# Reading a minibinder's interface with ribosomal protein eL27

The surface this binder covers is a patch of β-strands and the loops around them, taking in both ends of the target's chain. It belongs to eL27, a protein of the eukaryotic large ribosomal subunit. The binder is a helical miniprotein of 83 residues. Every structure and binding effect described here is computed, and none has been measured.

Target sequence: MEKFLKPNKAVILLQGKYAGRKAVIVRAFDEGTRDRPYGHCLVAGISRYPKKVIRKDSAKKAGKKSRVKAFIKLVNYNHIMPTRYTLDEDLKDVVKDVVNADVLQARDKKVTARRTKARLAERFKTGKNRWFFTKLRF

Starting binder sequence: SEEELIKRRKKRYRKIIKELKKIKKVLEKINPEFADPVQDLINFIKEMLKDDKVIARGLIDPEPALNLVKKLFKESVKEALAQ

Backbone model:
Amino acid sequence: MEKFLKPNKAVILLQGKYAGRKAVIVRAFDEGTRDRPYGHCLVAGISRYPKKVIRKDSAKKAGKKSRVKAFIKLVNYNHIMPTRYTLDEDLKDVVKDVVNADVLQARDKKVTARRTKARLAERFKTGKNRWFFTKLRF
Amino acid sequence: SEEELIKRRKKRYRKIIKELKKIKKVLEKINPEFADPVQDLINFIKEMLKDDKVIARGLIDPEPALNLVKKLFKESVKEALAQ
């Protein structure tokens, strides 16, 4: 699976609360773990997408539009769809203090989501990876 | 047997590709932004079909992805007809 589902690969979630949302793989568990004996991965994704920022926007308006709401979640490989895109931003640091990424406690989820929010917001402001920050329209 | 499992999965995946191609053709007209992810899924399944070991492991099943695509496609058709 390393050629299809590897860290920094952008994916689309297929089930759950965040179905249809874009996310990036932070860590992959191709062989599974004791608690999850199946292929799964930790993803960091966008729950609320930023708005388009234009040259005429004031600094205050541009800052408000650049807000991103993020989530972190363990997902089964059968619940994600890989894409051609990768996110150049390495997000491994968002879980640097988590002892066991396969068992995310509620407080670990809050901390990692906050870190992810900050990293994704800064990435959006660079203008890179526009596809990732654009919500799929139905 | 493993040979029969591989054969059965390949047949099912090829059928899934056929369905995705039909959906993609319509999406190119009514929701082209969504057609690209559908093409990515088609390409991904084609890559799996090249490797019997990948098929035998069954680590990824494309059926859930097809089901989401069908749901979103119905929503795209409904939106297009409302105009």

Each mutant is made from the best design so far, called the template, and ranked against it. All changes are in the binder.

## Helix 2 and the connecting loops

What does p.Glu33His do to the binder's affinity? It has no discernible predicted effect. Glu33, at the start of helix 2, only brushes the target's tail from Thr134 to Arg137, and histidine finds no lasting partner. The binder's neighboring Phe34 picks up target Phe138, but position 33 itself seems to contribute little. The template is unchanged.

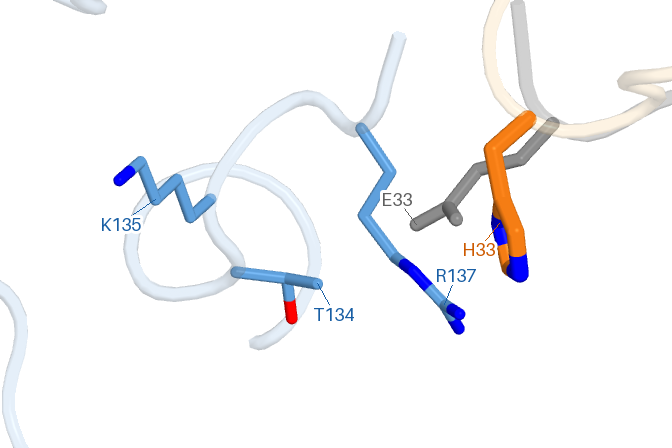
The p.Glu33His change, with the old side chain in gray, the new one in orange, and target residues Thr134, Lys135 and Arg137 in blue. Here and below, any dashes link polar atoms that lie close in one sampled model; some don't hold up in repeat predictions, and the text doesn't count them.

Should p.Leu59His and p.Asp61Gly go into an affinity-maturation round together? They are optional, since modelled binding seems unaffected. Both lie in the loop between helices 3 and 4. Leu59 rests on target Met1 and Tyr77, whereas histidine only skims the surface. Gly61 preserves the hydrogen bond to target Asn78, which comes from the binder's backbone and needs no side chain. Neither change is kept.

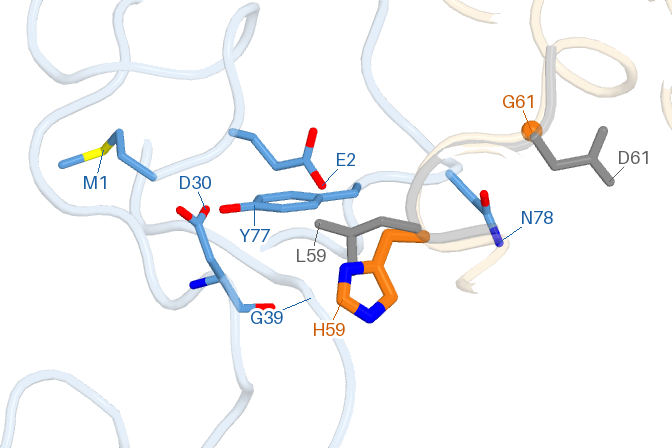
The p.Leu59His and p.Asp61Gly changes beside target Met1, Glu2, Asp30, Gly39, Tyr77 and Asn78.

Would a p.Asn31Trp mutant lose its grip on the target? No, its grip is predicted to stay about the same. In the loop before helix 2, Asn31 hydrogen-bonds to the backbone of target Arg137. Tryptophan instead lies against Leu136, Arg137 and Phe138 of the target. The broader contact may simply offset the lost bond, and the template retains Asn31.

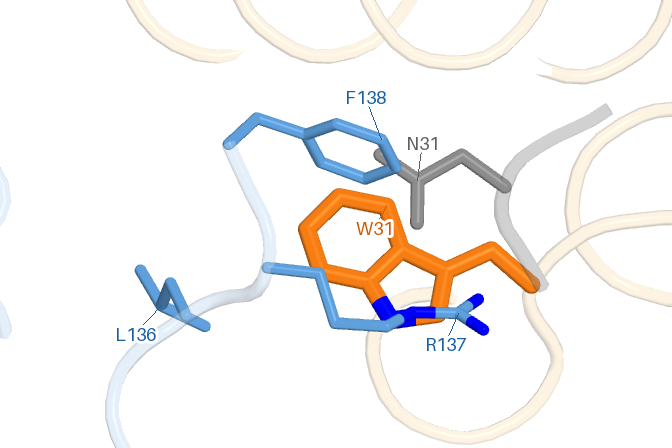
The p.Asn31Trp change with target Leu136, Arg137 and Phe138.

Is binding stronger or weaker with p.Glu33Asp and p.Phe44Tyr? Stronger, by prediction, and this mutant becomes the template. Asp33 stays at the fringe, grazing target Leu136. Farther along helix 2, Tyr44 sits against target Phe4 and Pro82 just as phenylalanine does, while the binder's Leu59 loses touch with target Met1. These contacts do not explain the gain, and neither change can take the credit alone.

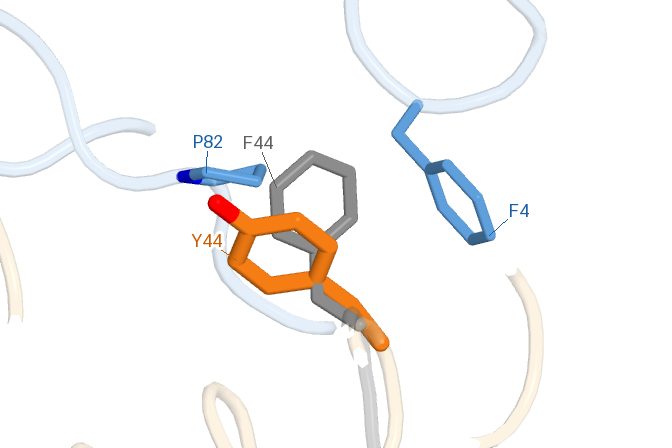
The p.Phe44Tyr change next to target Phe4 and Pro82.

## Helix 4 and the loop leading into it

Might p.Ile60Val make the binder attach more poorly? No, similar binding is expected. In this template, loop residue Ile60 touches target Glu2 and Leu5, while the shorter valine meets target Met1 and Tyr77. One branched hydrophobic side chain apparently serves about as well as the other, so Ile60 stays.

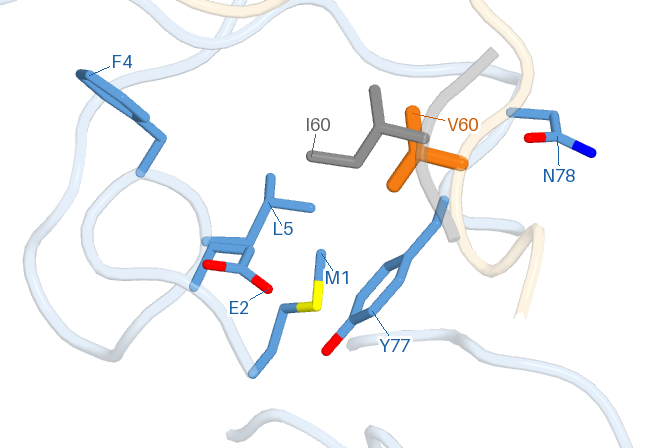
The p.Ile60Val change among target Met1, Glu2, Phe4, Leu5, Tyr77 and Asn78.

How does p.Glu75Ala affect affinity? The computed affinity is essentially unchanged. Glu75, on helix 4, makes only glancing contact with target Phe138, and alanine makes none that persists. There seems to be little here to lose, and the change is not carried forward.

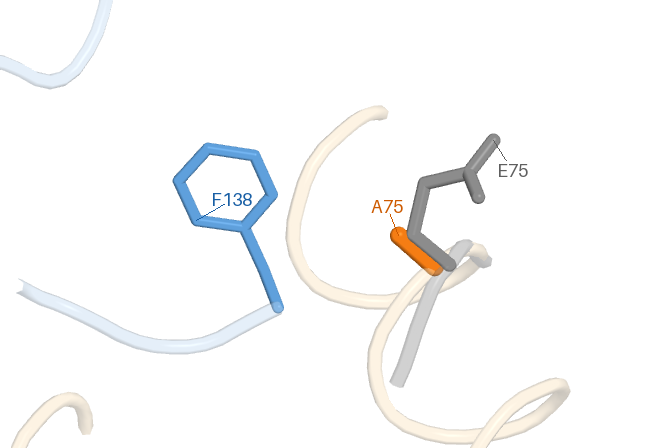
The p.Glu75Ala change near target Phe138.

Does p.Leu68Phe belong in an affinity-maturation round? Yes, it gives a large boost to predicted binding. From helix 4, Leu68 leans on target Leu14. Phenylalanine keeps that contact and also reaches target Ile12, Gly20 and Phe138. Its broad, flat ring probably covers the hydrophobic patch between the strands and the target's C-terminus more fully than leucine can. With no other change involved, the gain belongs to Phe68, which joins the template.

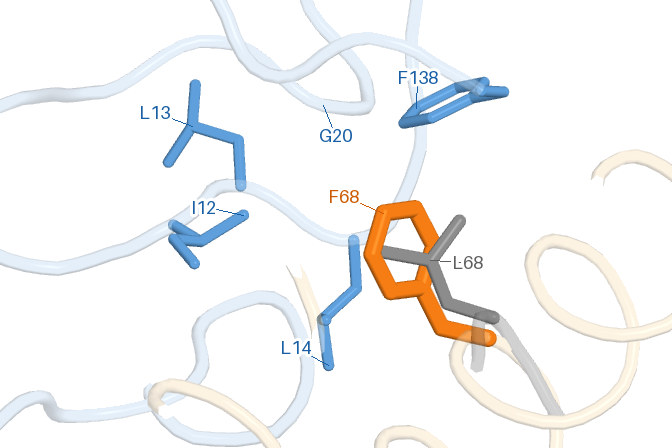
The p.Leu68Phe change with target Ile12, Leu13, Leu14, Gly20 and Phe138.

If p.Ala65Tyr were introduced, would the binder lose grip? Yes, its modelled grip loosens sharply. Ala65, a helical turn from Phe68, nestles against target Met81. Tyrosine adds contact with target Leu14 and hydrogen-bonds to the backbone of target Tyr77 and Ile80. Elsewhere, though, salt bridges from binder Glu47 to target Lys3 and from binder Arg57 to target Glu31 disappear, and binder Leu59 leaves target Tyr77. The bulky ring may win its local contacts by disturbing the wider fit. The template keeps alanine.

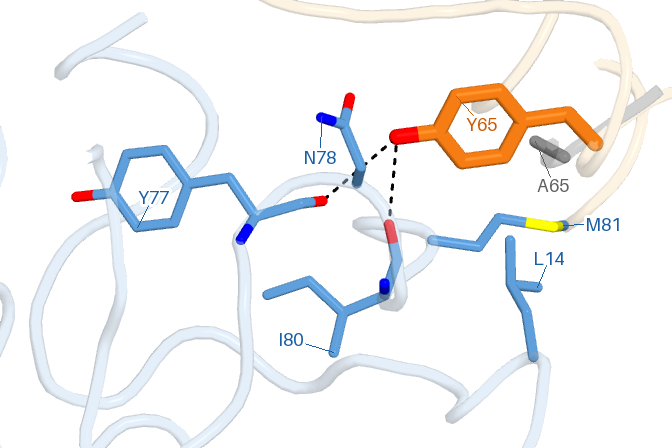
The p.Ala65Tyr change beside target Leu14, Tyr77, Asn78, Ile80 and Met81.

Which word fits binding with p.Leu59Tyr and p.Phe68Met, stronger or weaker? Far weaker, the prediction says. In the loop, Tyr59 trades leucine's contacts with target Asp30 and Tyr77 for target Tyr38 and Gly39. Met68 touches target Leu14 and Ala19 but gives up Ile12, Gly20 and Phe138. Losing the ring is a plausible cause, given its advantage over leucine, although the loop change may share the blame. Both are dropped.

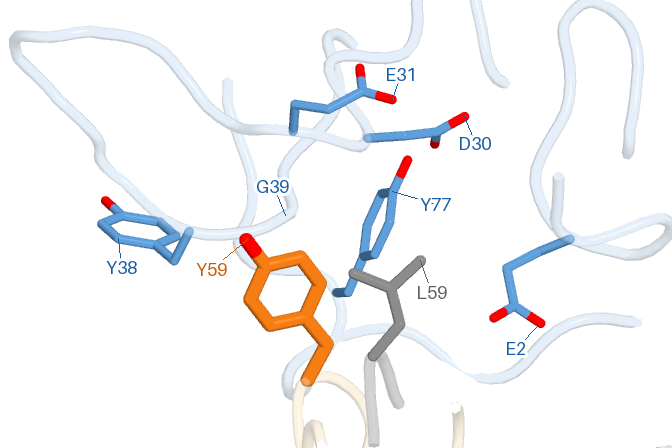
The p.Leu59Tyr change with target Glu2, Asp30, Glu31, Tyr38, Gly39 and Tyr77.

## The target's strands and their polar rim

Might a mutant carrying p.Pro37Met and p.Phe68Leu bind more poorly? Yes, poorer binding is expected. On helix 2, Pro37 touches target Ile12, and methionine extends that reach to target Met81, Leu136 and Phe138. Leu68, however, retreats to target Leu14 alone, and the binder's Asp36 loses its salt bridge to target Arg84. Extra hydrophobic contact from helix 2 does not appear to replace the ring on helix 4, so the template stands.

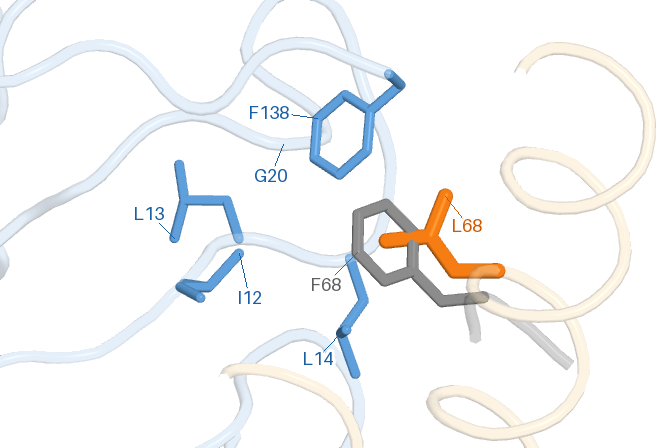
The p.Phe68Leu change facing target Ile12, Leu13, Leu14, Gly20 and Phe138.

What happens to affinity with p.Asn31Asp and p.Asp61Glu? Predicted affinity decreases. Asp31 exchanges a hydrogen bond to the backbone of target Arg137 for a salt bridge with that residue. In the other loop, Glu61 retains its backbone bond to target Asn78 and also rests against it. Meanwhile, binder Asp36 loses its salt bridge and packing with target Arg84. A new charge pair may not repay the cost of shedding water, but the two changes cannot be separated here. Neither is kept.

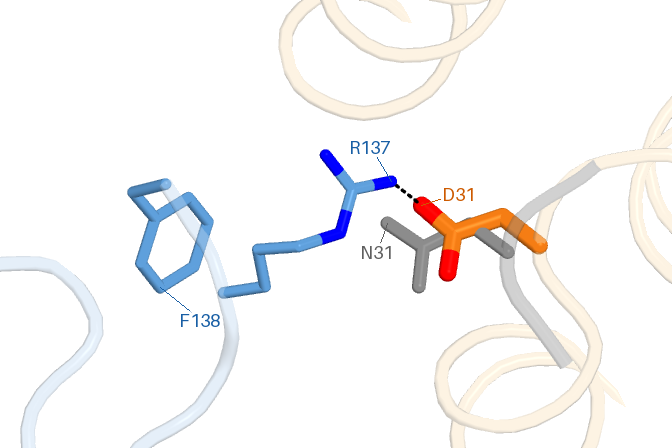
The p.Asn31Asp change next to target Arg137 and Phe138.

Are p.Asn31Arg and p.Asp36Glu worth taking into affinity maturation? They are optional, as computed binding hardly moves. Arg31 still bonds to the backbone of target Arg137, though it brings two positive charges close together. On helix 2, Glu36 stays against target Arg84 but gives up aspartate's salt bridge and backbone bond there, gaining contact and a hydrogen bond with target Tyr85. Gains and losses may cancel, and the template takes neither change.

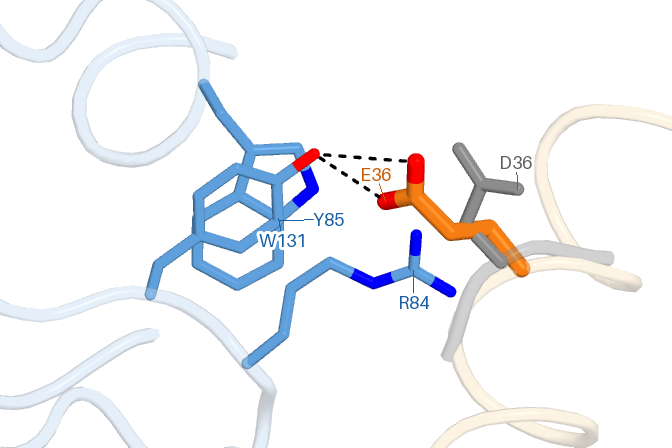
The p.Asp36Glu change with target Arg84, Tyr85 and Trp131.

Would p.Asp36Asn loosen the binder's grip? No, the predicted grip holds about steady. The neutral asparagine keeps the backbone hydrogen bond to target Arg84 while losing the salt bridge and side-chain packing. This suggests that the bridge is dispensable, and that its loss alone is unlikely to explain the earlier setbacks in which it disappears. Asp36 remains in the template.

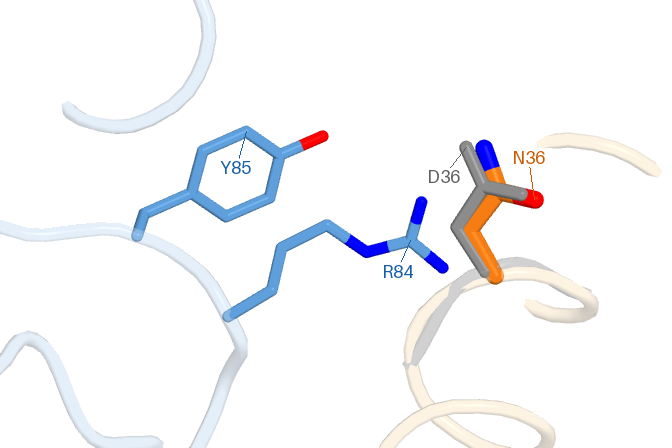
The p.Asp36Asn change beside target Arg84 and Tyr85.

## Around the target's N-terminus and Asn78

Do p.Tyr44Phe and p.Ile60Tyr together make binding stronger or weaker? Modelled binding is stronger, and both enter the template. Ile60 touches target Leu5 and Tyr77, whereas Tyr60 lies along target Tyr77 and Asn78 and hydrogen-bonds to the backbone of Ile80. Tyrosine suits such a site, offering a ring for packing and a hydroxyl for an accessible backbone group.

The restored Phe44 keeps target Phe4 and Pro82 and adds Met1 and Leu5, while binder Met48 and Val54 also close in on target Phe4. It is tempting to credit Tyr60, the new residue in the series, but no mutant tests it alone.

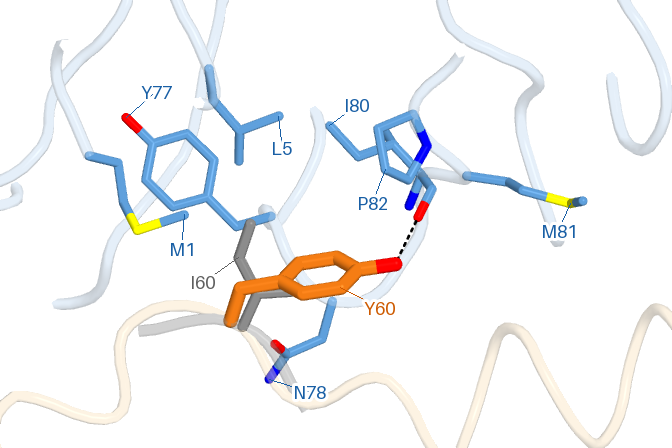
The p.Ile60Tyr change among target Met1, Leu5, Tyr77, Asn78, Ile80, Met81 and Pro82.

Could p.Met48Phe with p.Ala65Met be expected to bind more poorly? Yes, the prediction is for poorer binding. On helix 2, Phe48 fails to hold methionine's contact with target Phe4. Met65 presses on target Leu14, which alanine only grazes in this template, while binder Phe44 loses target Leu5 and binder Tyr60 loses target Asn78. As with tyrosine, extra bulk at position 65 may unsettle the fit, though either change could be responsible. Both are left behind.

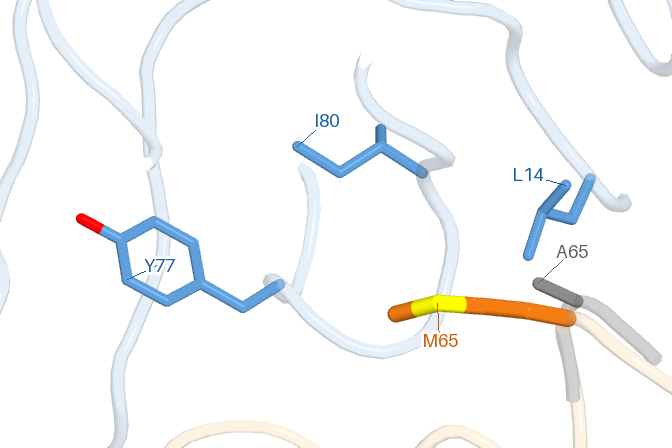
The p.Ala65Met change with target Leu14, Tyr77 and Ile80.

What effect do p.Asp61Leu and p.Pro64Ile have on affinity? The computed affinity falls. Leu61 keeps the loop's backbone bond to target Asn78 and adds side-chain contact there. Near the start of helix 4, Pro64 also touches that asparagine, and isoleucine reaches on to target Leu14 and Gln15. Yet the binder shifts on the target: its Met48 and Val54 leave target Phe4, and its Arg57 loses the salt bridge to target Glu31. Proline's rigidity or aspartate's polarity may help shape this junction, and the template keeps both residues.

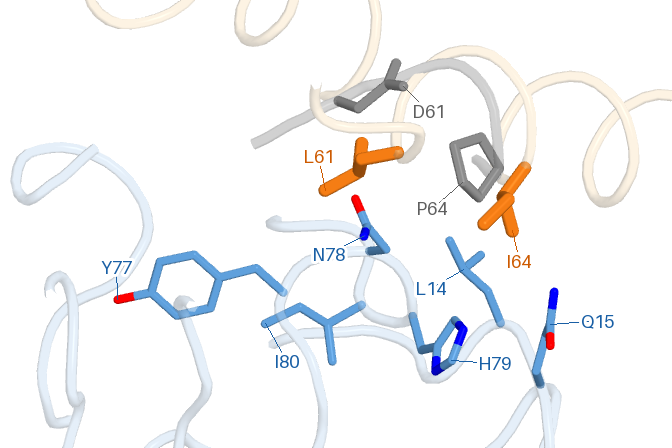
The p.Pro64Ile and p.Asp61Leu changes near target Leu14, Gln15, Tyr77, Asn78, His79 and Ile80.

Should an affinity-maturation round include p.Ile30Leu and p.Phe44Val? It could go either way, because predicted binding seems unaffected. Position 30, on helix 1, has no stable contact with the target in either form. Val44 holds on to target Phe4 but lets go of Met1, Leu5 and Pro82. Binder Leu59 picks up target Leu5 and binder Arg57 pairs with target Asp30, which may compensate for the smaller side chain. The template stays as it is.

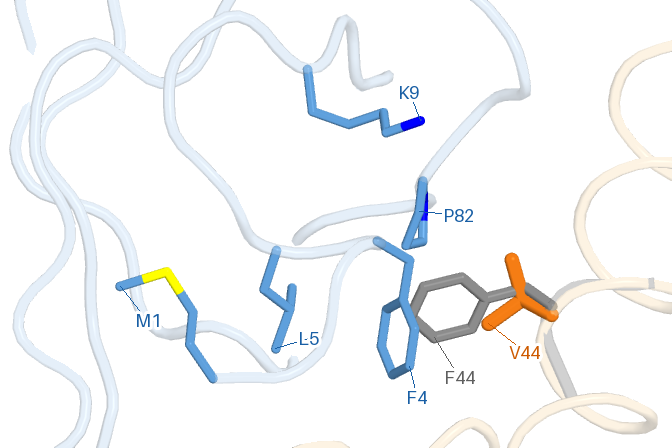
The p.Phe44Val change beside target Met1, Phe4, Leu5, Lys9 and Pro82.

## The interface as a whole

The best design in the series is the mutant made with p.Tyr44Phe and p.Ile60Tyr. Because position 44 returns to phenylalanine, it differs from the start by p.Glu33Asp, p.Ile60Tyr and p.Leu68Phe. It ranks far above the starting design in predicted binding, and its interface is modelled with confidence.

Final binder sequence: SEEELIKRRKKRYRKIIKELKKIKKVLEKINPDFADPVQDLINFIKEMLKDDKVIARGLYDPEPALNFVKKLFKESVKEALAQ

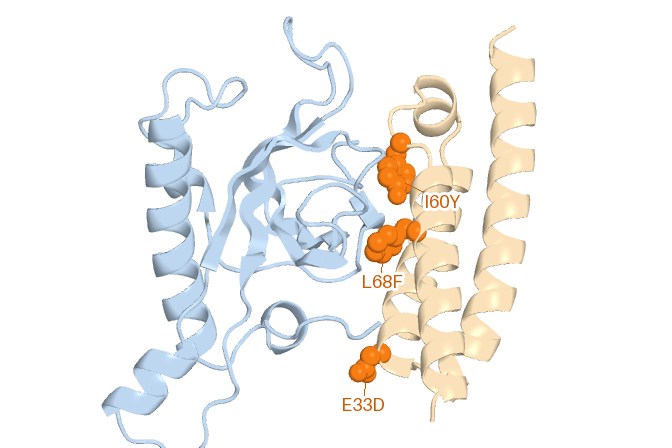
The whole final complex, with the target in pale blue, the binder in pale orange, and the side chains that differ from the start as orange spheres.

What does eL27 want from a binder? The predictions most clearly favor phenylalanine at binder position 68, spread over target Ile12, Leu14 and Gly20. They also favor tyrosine at binder position 60, beside target Tyr77 and Asn78 and bonded to the backbone of Ile80, although that evidence comes from a paired change. Binder position 44 meets target Phe4 with a largely hydrophobic side chain, and a ring does not appear essential there.

Around these positions, the model places binder Leu41 and Val69 against target Met81, binder Phe34 and Leu72 against target Phe138, and binder Asp40 in a salt bridge with target Arg84. No mutant tests those binder residues. At the rim, positions 33, 36 and 75 can each lose their negative charge with little predicted effect.

The predictions favor keeping position 65 small and avoiding leucine or methionine at 68. More tentatively, since the evidence comes from paired changes, they favor retaining Met48 and Pro64 and avoiding aspartate at 31 together with glutamate at 61. Several larger side chains gain local contacts in mutants that rank lower, so the predictions favor added bulk only where the rest of the binder can stay seated.